# Redesigning a minibinder against a single-stranded DNA-binding protein

The target is a single-stranded DNA-binding protein from Candidatus Pseudoruminococcus, or possibly one domain of it: MLNKVMLQGRLTDYPELKHTKSNKAVVDFFLAVEENRAVNGERNSNFFRCEAWGSTAEFICKYFEKGQQIIVDGRLSSNTYTDKDNVKRTNIFIVVEGVNFCGAKSSEAQQKEFENSFDTDMDVIS

The starting design is a 77-residue minibinder: GPETLEERIQREFYELLEENEGENFQNVALAFEEEKLRKYPGVSEEELDEIFERIIRRYIRLGLEEAKEAYRRRYLQ

Predicted complex (target, then binder):
């Protein structure tokens, strides 16, 4: 059955790798996804709970940091439980299946940062 | 001047990305990392890990074509 999600957002915190009792790698994190349309001059962010396992969890924790942009693809999942007050609750989250990056042309700032890192290598020119 | 170890590894990573155009970046990067000790014998695992991390982070920031273009611009100047 088709169930596919693709989101671009920023990590709201440092991803922390954890291991289950059966020693499976896992990470839980939130993505802040800015809405494309401004309302009253401000853009709202939506926050999506994400979960990754195994090598995907290890990859995210190794290469991505708080505030860094990331593209995830995966599937929606849910967990339904009854809380201590006997209220049925449903958590909806994304199970990440793959990680990508913004492959569109980078901003001129990103390009200039790359070029500046080479130029500030303390060459003989300076 | 001669190609450094990091420059060689970066070139080979970019070639791998081109050979696997359309594949998920995570899968390509992880496959590249799994081969590191086999492909670069005689380099410590710690040094390889540092080099691979820099290369992959650079690619994430800039993208393949922009990183190659910036390299060509520096080389030609």
């Amino acid at each position: 059955m088709l169930n596919k999600v693709m989101l671009q957002g920023r990590l709201t915190d440092y991803p922390e790798l954890k291991h289950t009792k059966s020693n499976k790698a896992v990470v839980d994190f939130f993505l802040a996804v800015e809405e494309n349309r401004a309302v009253n001059g401000e853009r709202n962010s939506n926050f999506f709970r994400c979960e990754a396992w195994g090598s995907t969890a290890e990859f995210i924790c190794k290469y991505f940091e708080k505030g860094q942009q990331i593209i995830v693809d995966g599937r929606l999942s849910s967990n339904t439980y009854t809380d201590k007050d006997n209220v049925k609750r449903t958590n909806i989250f994304i199970v990440v299946e793959g990680v990508n990056f913004c492959g569109a042309k980078s901003s001129e700032a990103q390009q200039k940062e790359f070029e500046n890192s080479f130029d500030t290598d303390m060459d003989v020119i300076s | 001047g001669p190609e450094t170890l990091e420059e060689r590894i970066q070139r080979e990573f970019y070639e791998l990305l081109e050979e696997n155009e359309g594949e998920n970046f995570q899968n390509v990067a992880l496959a590249f990392e799994e081969e590191k000790l086999r492909k670069y014998p005689g380099v410590s695992e710690e040094e390889l890990d540092e080099i691979f991390e820099r290369i992959i982070r650079r690619y994430i920031r800039l993208g393949l074509e922009e990183a190659k273009e910036a390299y060509r611009r520096r080389y030609l100047q």

The site on the target includes a helix bearing Phe59, Lys62 and Tyr63, the following loop with Phe64 and Glu65, and a strand running through Val99 into a loop at Phe101. Another helix presents Phe114 and Phe118. All structures and binding effects described here are computed, not measured.

## Trial 1: L30D/R57V

All told, the L30D/R57V variant is predicted to bind more weakly than the start. Adding an acid to binder helix 2 and removing a base from helix 3 makes the protein more negative, but neither version docks reliably, so contacts cannot explain the loss. The start remains the working design.

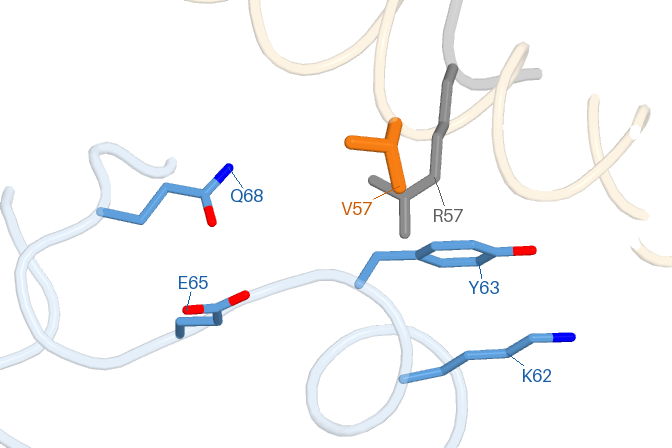
R57V beside target Lys62, Tyr63 and Glu65, with the old side chain gray, the new one orange and target residues blue. Dashes in these pictures mark polar contacts in a single prediction; the text follows the consensus of the predictions, so the two can differ.

## Trial 2: Q26A/L30R/A70E

Q26A/L30R/A70E likely leaves complex formation unaffected, by the prediction. Binder helix 2 loses an amide and gains a positive charge, while helix 4 gains a negative one. There is still no dependable pose, and the changes are dropped.

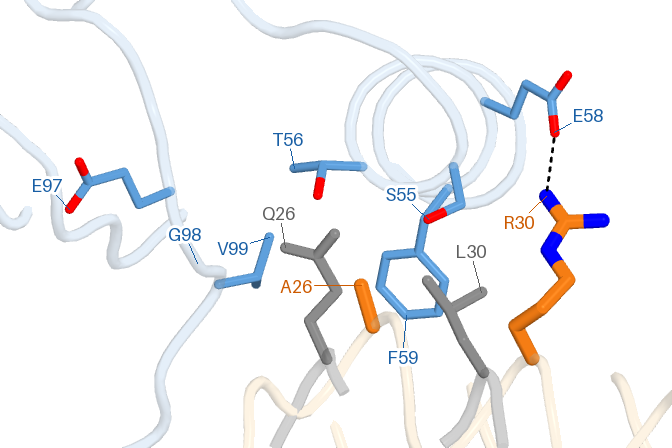
Q26A and L30R, with target Ser55, Thr56, Phe59 and Val99.

## Trial 3: N24F

With N24F, predicted binding moves neither up nor down. An aromatic ring in the loop before binder helix 2 does not settle the binder onto the target, and its Asn24 stays.

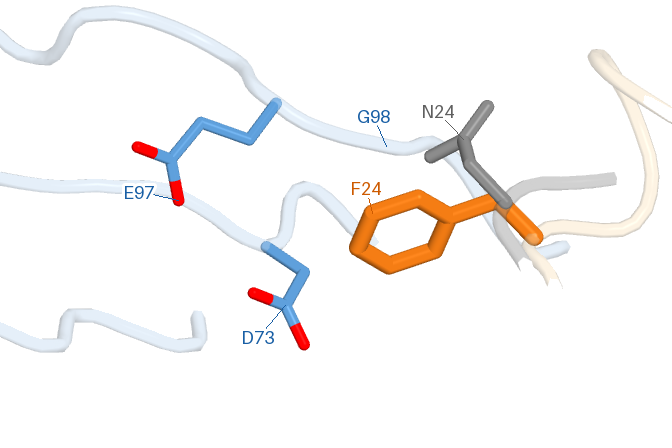
N24F near target Asp73, Glu97 and Gly98, with the old binder overlaid on the new pose.

## Trial 4: E53R/L64P

Following E53R/L64P, the modelled complex shows improved binding, and a credible pose appears. Binder Arg53, in helix 3, lies against target Tyr63, while binder Pro64, in helix 4, meets target Phe101. Arginine's flat guanidinium and proline's ring both suit aromatic faces, and proline may also stiffen the beginning of its helix. Either change could be responsible, and both enter the working design.

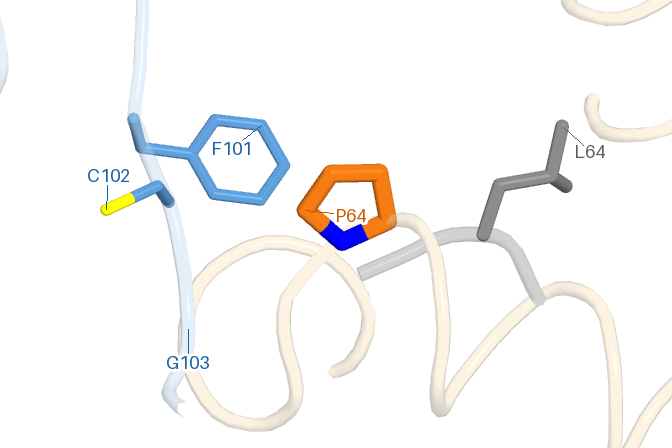
L64P near target Phe101, Cys102 and Gly103, with the old binder overlaid on the new pose.

## Trial 5: I60M

The computed verdict on I60M is an impaired binder. In helix 3, binder Ile60 nestles among target Tyr63, Phe64, Gln68 and Phe101. Methionine keeps the aromatic neighbours but loses Gln68, and the hydrogen bond between the backbones of binder Gln26 and target Val99 disappears. Perhaps compact, branched isoleucine fills this space better than a flexible chain. Isoleucine is retained.

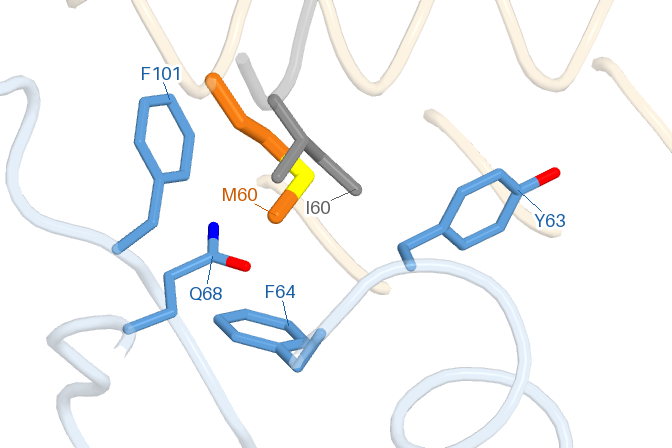
I60M among target Tyr63, Phe64, Gln68 and Phe101.

## Trial 6: R58G

For predicted binding, R58G is inconsequential. Binder Arg58, in helix 3, only grazes target Ser117, and glycine makes no lasting contact. Hydrogen bonds from binder Asn24 and the Gln26 backbone to target Val99 also go, suggesting that they contribute little. The working design is unchanged.

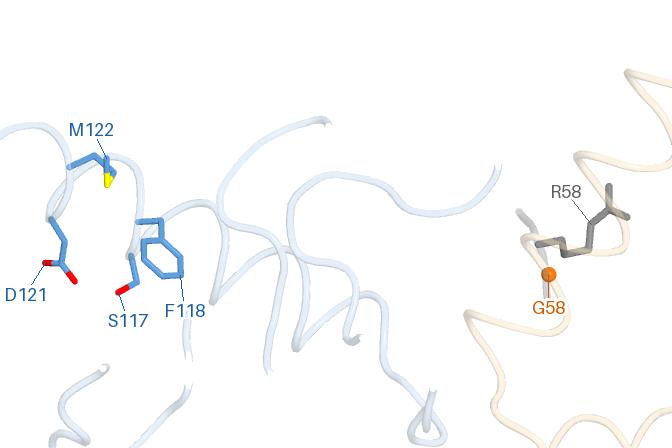
R58G, with target Ser117, Phe118, Asp121 and Met122.

## Trial 7: N24Q

All told, the N24Q variant is expected to bind no differently. Binder Asn24 hydrogen-bonds from its loop to the backbone of target Val99, whereas the longer glutamine merely brushes target Asp73 and Gly98. Binder Gln26 also loses contacts with Val99, and binder Glu66 leaves target Ser106. This edge of the interface seems forgiving, and the change is not kept.

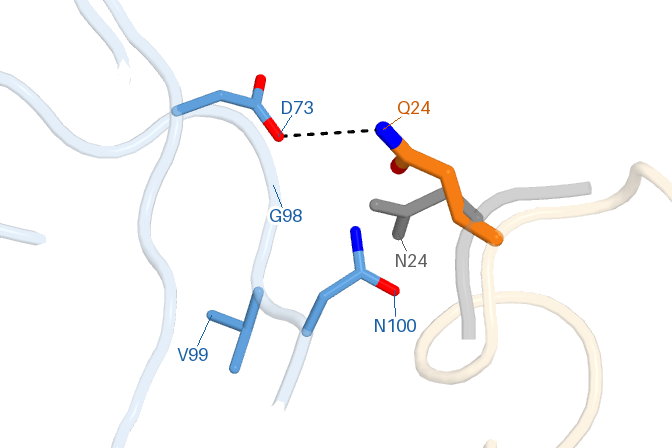
N24Q, with target Asp73, Gly98, Val99 and Asn100.

## Trial 8: R74K

R74K likely favors complex formation, according to the model. At this helix 4 position, arginine and lysine both rest on target Phe118. The differences lie elsewhere: binder Tyr71 now also reaches Phe118, binder Glu7 hydrogen-bonds to the backbone of target Thr120, and binder Gln26 loses its backbone pairing with target Val99. The slimmer lysine may let the binder close around Phe118. It joins the working design.

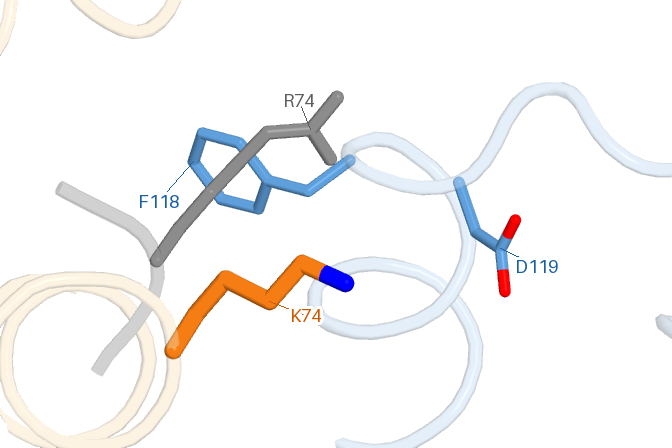
R74K beside target Phe118 and Asp119.

## Trial 9: F25Y/R57L/I60M

With F25Y/R57L/I60M, predicted binding falls steeply, and the binder no longer has a reliable placement. Beforehand, binder Phe25 in helix 2 touches target Phe59 and Phe101. Binder Arg57 in helix 3 hydrogen-bonds to the backbone of target Lys62, lies along Tyr63 and forms a salt bridge with target Glu65.

Leucine can supply neither polar interaction, and I60M is already unfavorable alone. Both are plausible causes, though this trial cannot apportion blame. All three changes are discarded.

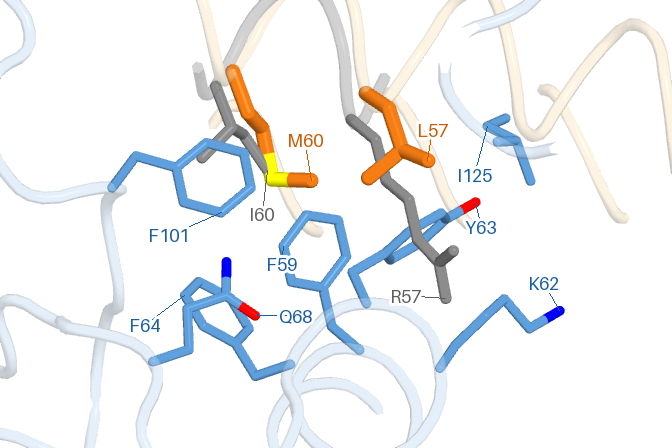
I60M and R57L, with target Lys62, Tyr63, Phe64, Gln68 and Phe101.

## Trial 10: Q26F

Following Q26F, the complex shows improved predicted binding. Binder Gln26, in helix 2, sits against target Thr56, Phe59 and Val99, hydrogen-bonding to Thr56 and the Val99 backbone. Phenylalanine keeps those neighbours without the hydrogen bonds, which suggests that this patch rewards nonpolar burial more than polar pairing.

The binder also repositions, so the gain may not be wholly local. Its Leu30 reaches target Ser55, its Asp49 pairs with target Lys62, and its Arg58 hydrogen-bonds to the backbone of target Ser117, while its Glu7 and Gln10 give up contacts. Q26F is carried forward.

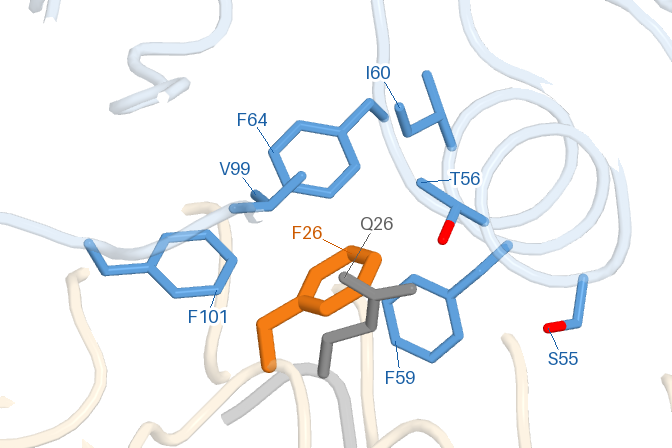
Q26F among target Thr56, Phe59, Phe64, Val99 and Phe101.

## Trial 11: A29V

The computed verdict on A29V is an equivalent binder. In helix 2, binder Ala29 touches target Phe59, and valine extends to Tyr63 as well. Neighbouring contacts reshuffle: binder Phe25 gains target Phe59 as binder Leu30 loses it, and binder Phe26 trades target Val99 for Ser55. The gains and losses seem to cancel, and alanine stays.

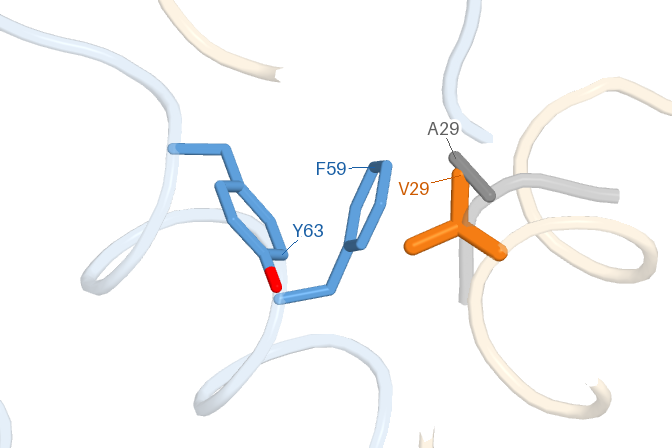
A29V beside target Phe59 and Tyr63.

## Trial 12: F25Y/L62I/R73M

For predicted binding, F25Y/L62I/R73M is beneficial. Binder Tyr25 keeps its predecessor's contact with target Phe101, and binder Ile62, in helix 3, likewise stays on target Phe114. In helix 4, binder Arg73 gives up a salt bridge to target Glu115, and methionine finds no regular partner.

Elsewhere, binder Tyr14, Phe26 and Ala29 gain contact with target Phe114, Asn100 and Phe101 respectively, while binder Arg58 and Ile60 lose hydrogen bonds. Better overall packing may outweigh the polar losses, but no single change can be credited. All three enter the working design, and F25Y now looks an unlikely sole cause of the drop in trial 9.

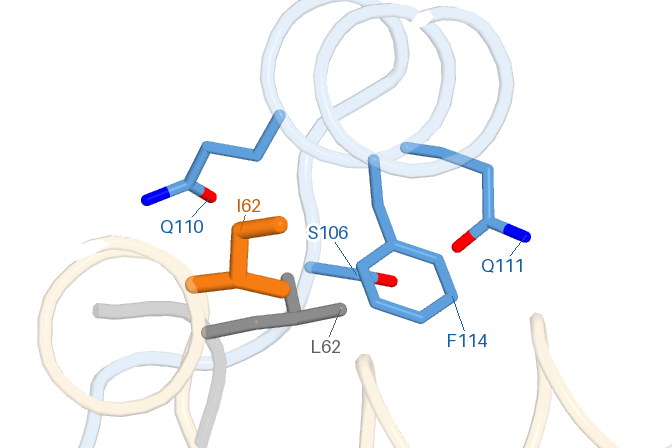
L62I, with target Ser106, Gln110, Gln111 and Phe114.

## Trial 13: E33L

All told, the E33L variant is predicted to bind far more weakly. Binder Glu33, in helix 2, lies across target Phe59 and Tyr63, with its carboxylate forming a salt bridge to Lys62 and a hydrogen bond to Tyr63. Leucine preserves only the packing, and binder Tyr14 and Phe26 lose contacts too. The carboxylate probably helps hold the helix in register, and the working design keeps it.

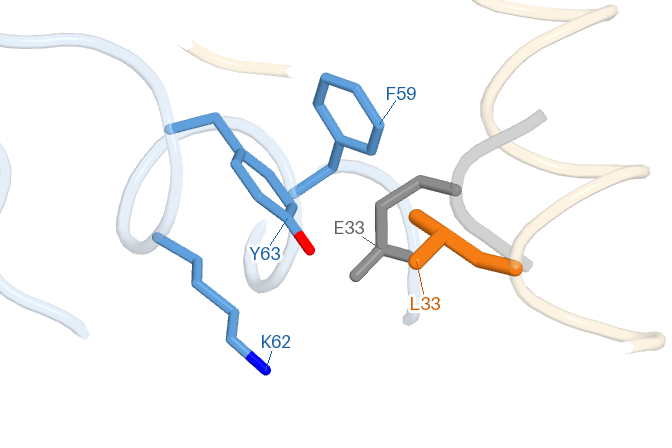
E33L beside target Phe59, Lys62 and Tyr63.

## Trial 14: L30Y

L30Y likely disfavors complex formation, and the predicted penalty is large. Leucine and tyrosine both contact target Ser55 and Phe59 from helix 2. A turn away, however, binder Phe26 loses target Thr56 and Phe64, and more distantly binder Tyr14 loses target Phe114. The rigid ring may stop the helix from seating fully. The change is rejected.

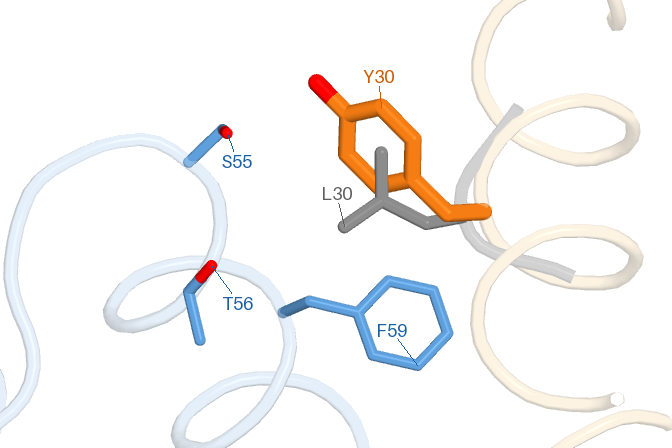
L30Y beside target Ser55, Thr56 and Phe59.

## Trial 15: L30K/E34Q/A70L

With L30K/E34Q/A70L, predicted binding holds level. Binder Lys30 retains leucine's packing and adds hydrogen bonds to target Ser55 and Thr56, so a flexible chain seems to fit where a ring does not. Binder position 34 only skims Ser55 as either acid or amide, and binder position 70 meets target Phe114 as either alanine or leucine. Binder Phe26 loses target Asn100. Opposing effects could be hidden here, and none of the changes is kept.

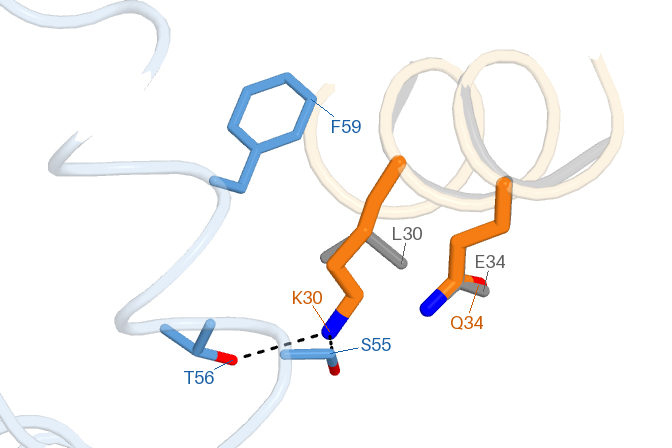
L30K and E34Q, with target Ser55, Thr56 and Phe59.

## Trial 16: A70R

Following A70R, the modelled complex shows essentially unchanged binding. Binder Ala70 touches target Phe114 from helix 4, whereas arginine makes no persistent contact. Binder Tyr14 and Lys74 also slip off target Phe114 and Phe118 respectively. The contacts do not explain why this costs so little, and alanine remains.

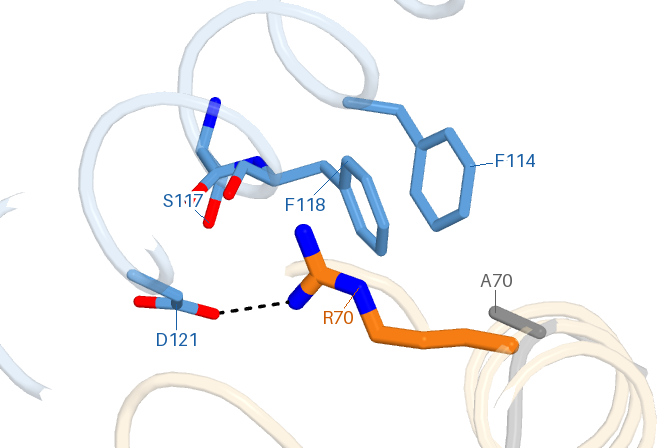
A70R near target Phe114, Ser117 and Phe118, with the old binder overlaid on the new pose.

## The final design and what the target wants

The best design comes from trial 12, carries F25Y/Q26F/E53R/L62I/L64P/R73M/R74K, and is predicted to bind far better than the start: GPETLEERIQREFYELLEENEGENYFNVALAFEEEKLRKYPGVSEEELDEIFRRIIRRYIRIGPEEAKEAYRMKYLQ

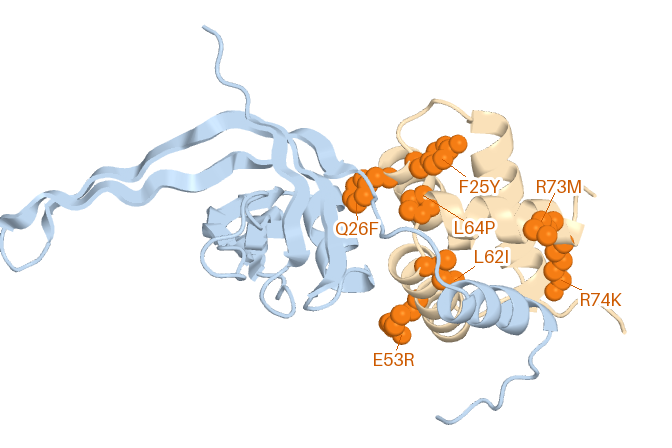
The final complex, with the target pale blue, the binder pale orange and side chains that differ from the start as orange spheres.

The predictions favor close nonpolar packing over target Phe59, Tyr63, Phe64 and Phe101. On the binder, that means phenylalanine at 26 and branched isoleucine at 60, supported by Tyr25, a small residue at 29, Leu30 and Ile56. Binder Pro64 and Arg53 are favored as a pair. Target Phe114 and Phe118 offer another patch, covered by binder residues including Tyr14, Ile62, Tyr75 and Lys74. That lysine is preferred to arginine and, in the final model, also pairs with target Asp119.

Beside the aromatic surface, the predictions favor complementary charges: binder Glu33 for target Lys62 and, less certainly because it is never changed alone, binder Arg57 for target Glu65. Binder positions 24, 58 and 70 appear tolerant. The models argue against leucine at 33, a bulky ring at 30, methionine at 60 and, probably, a nonpolar side chain at 57.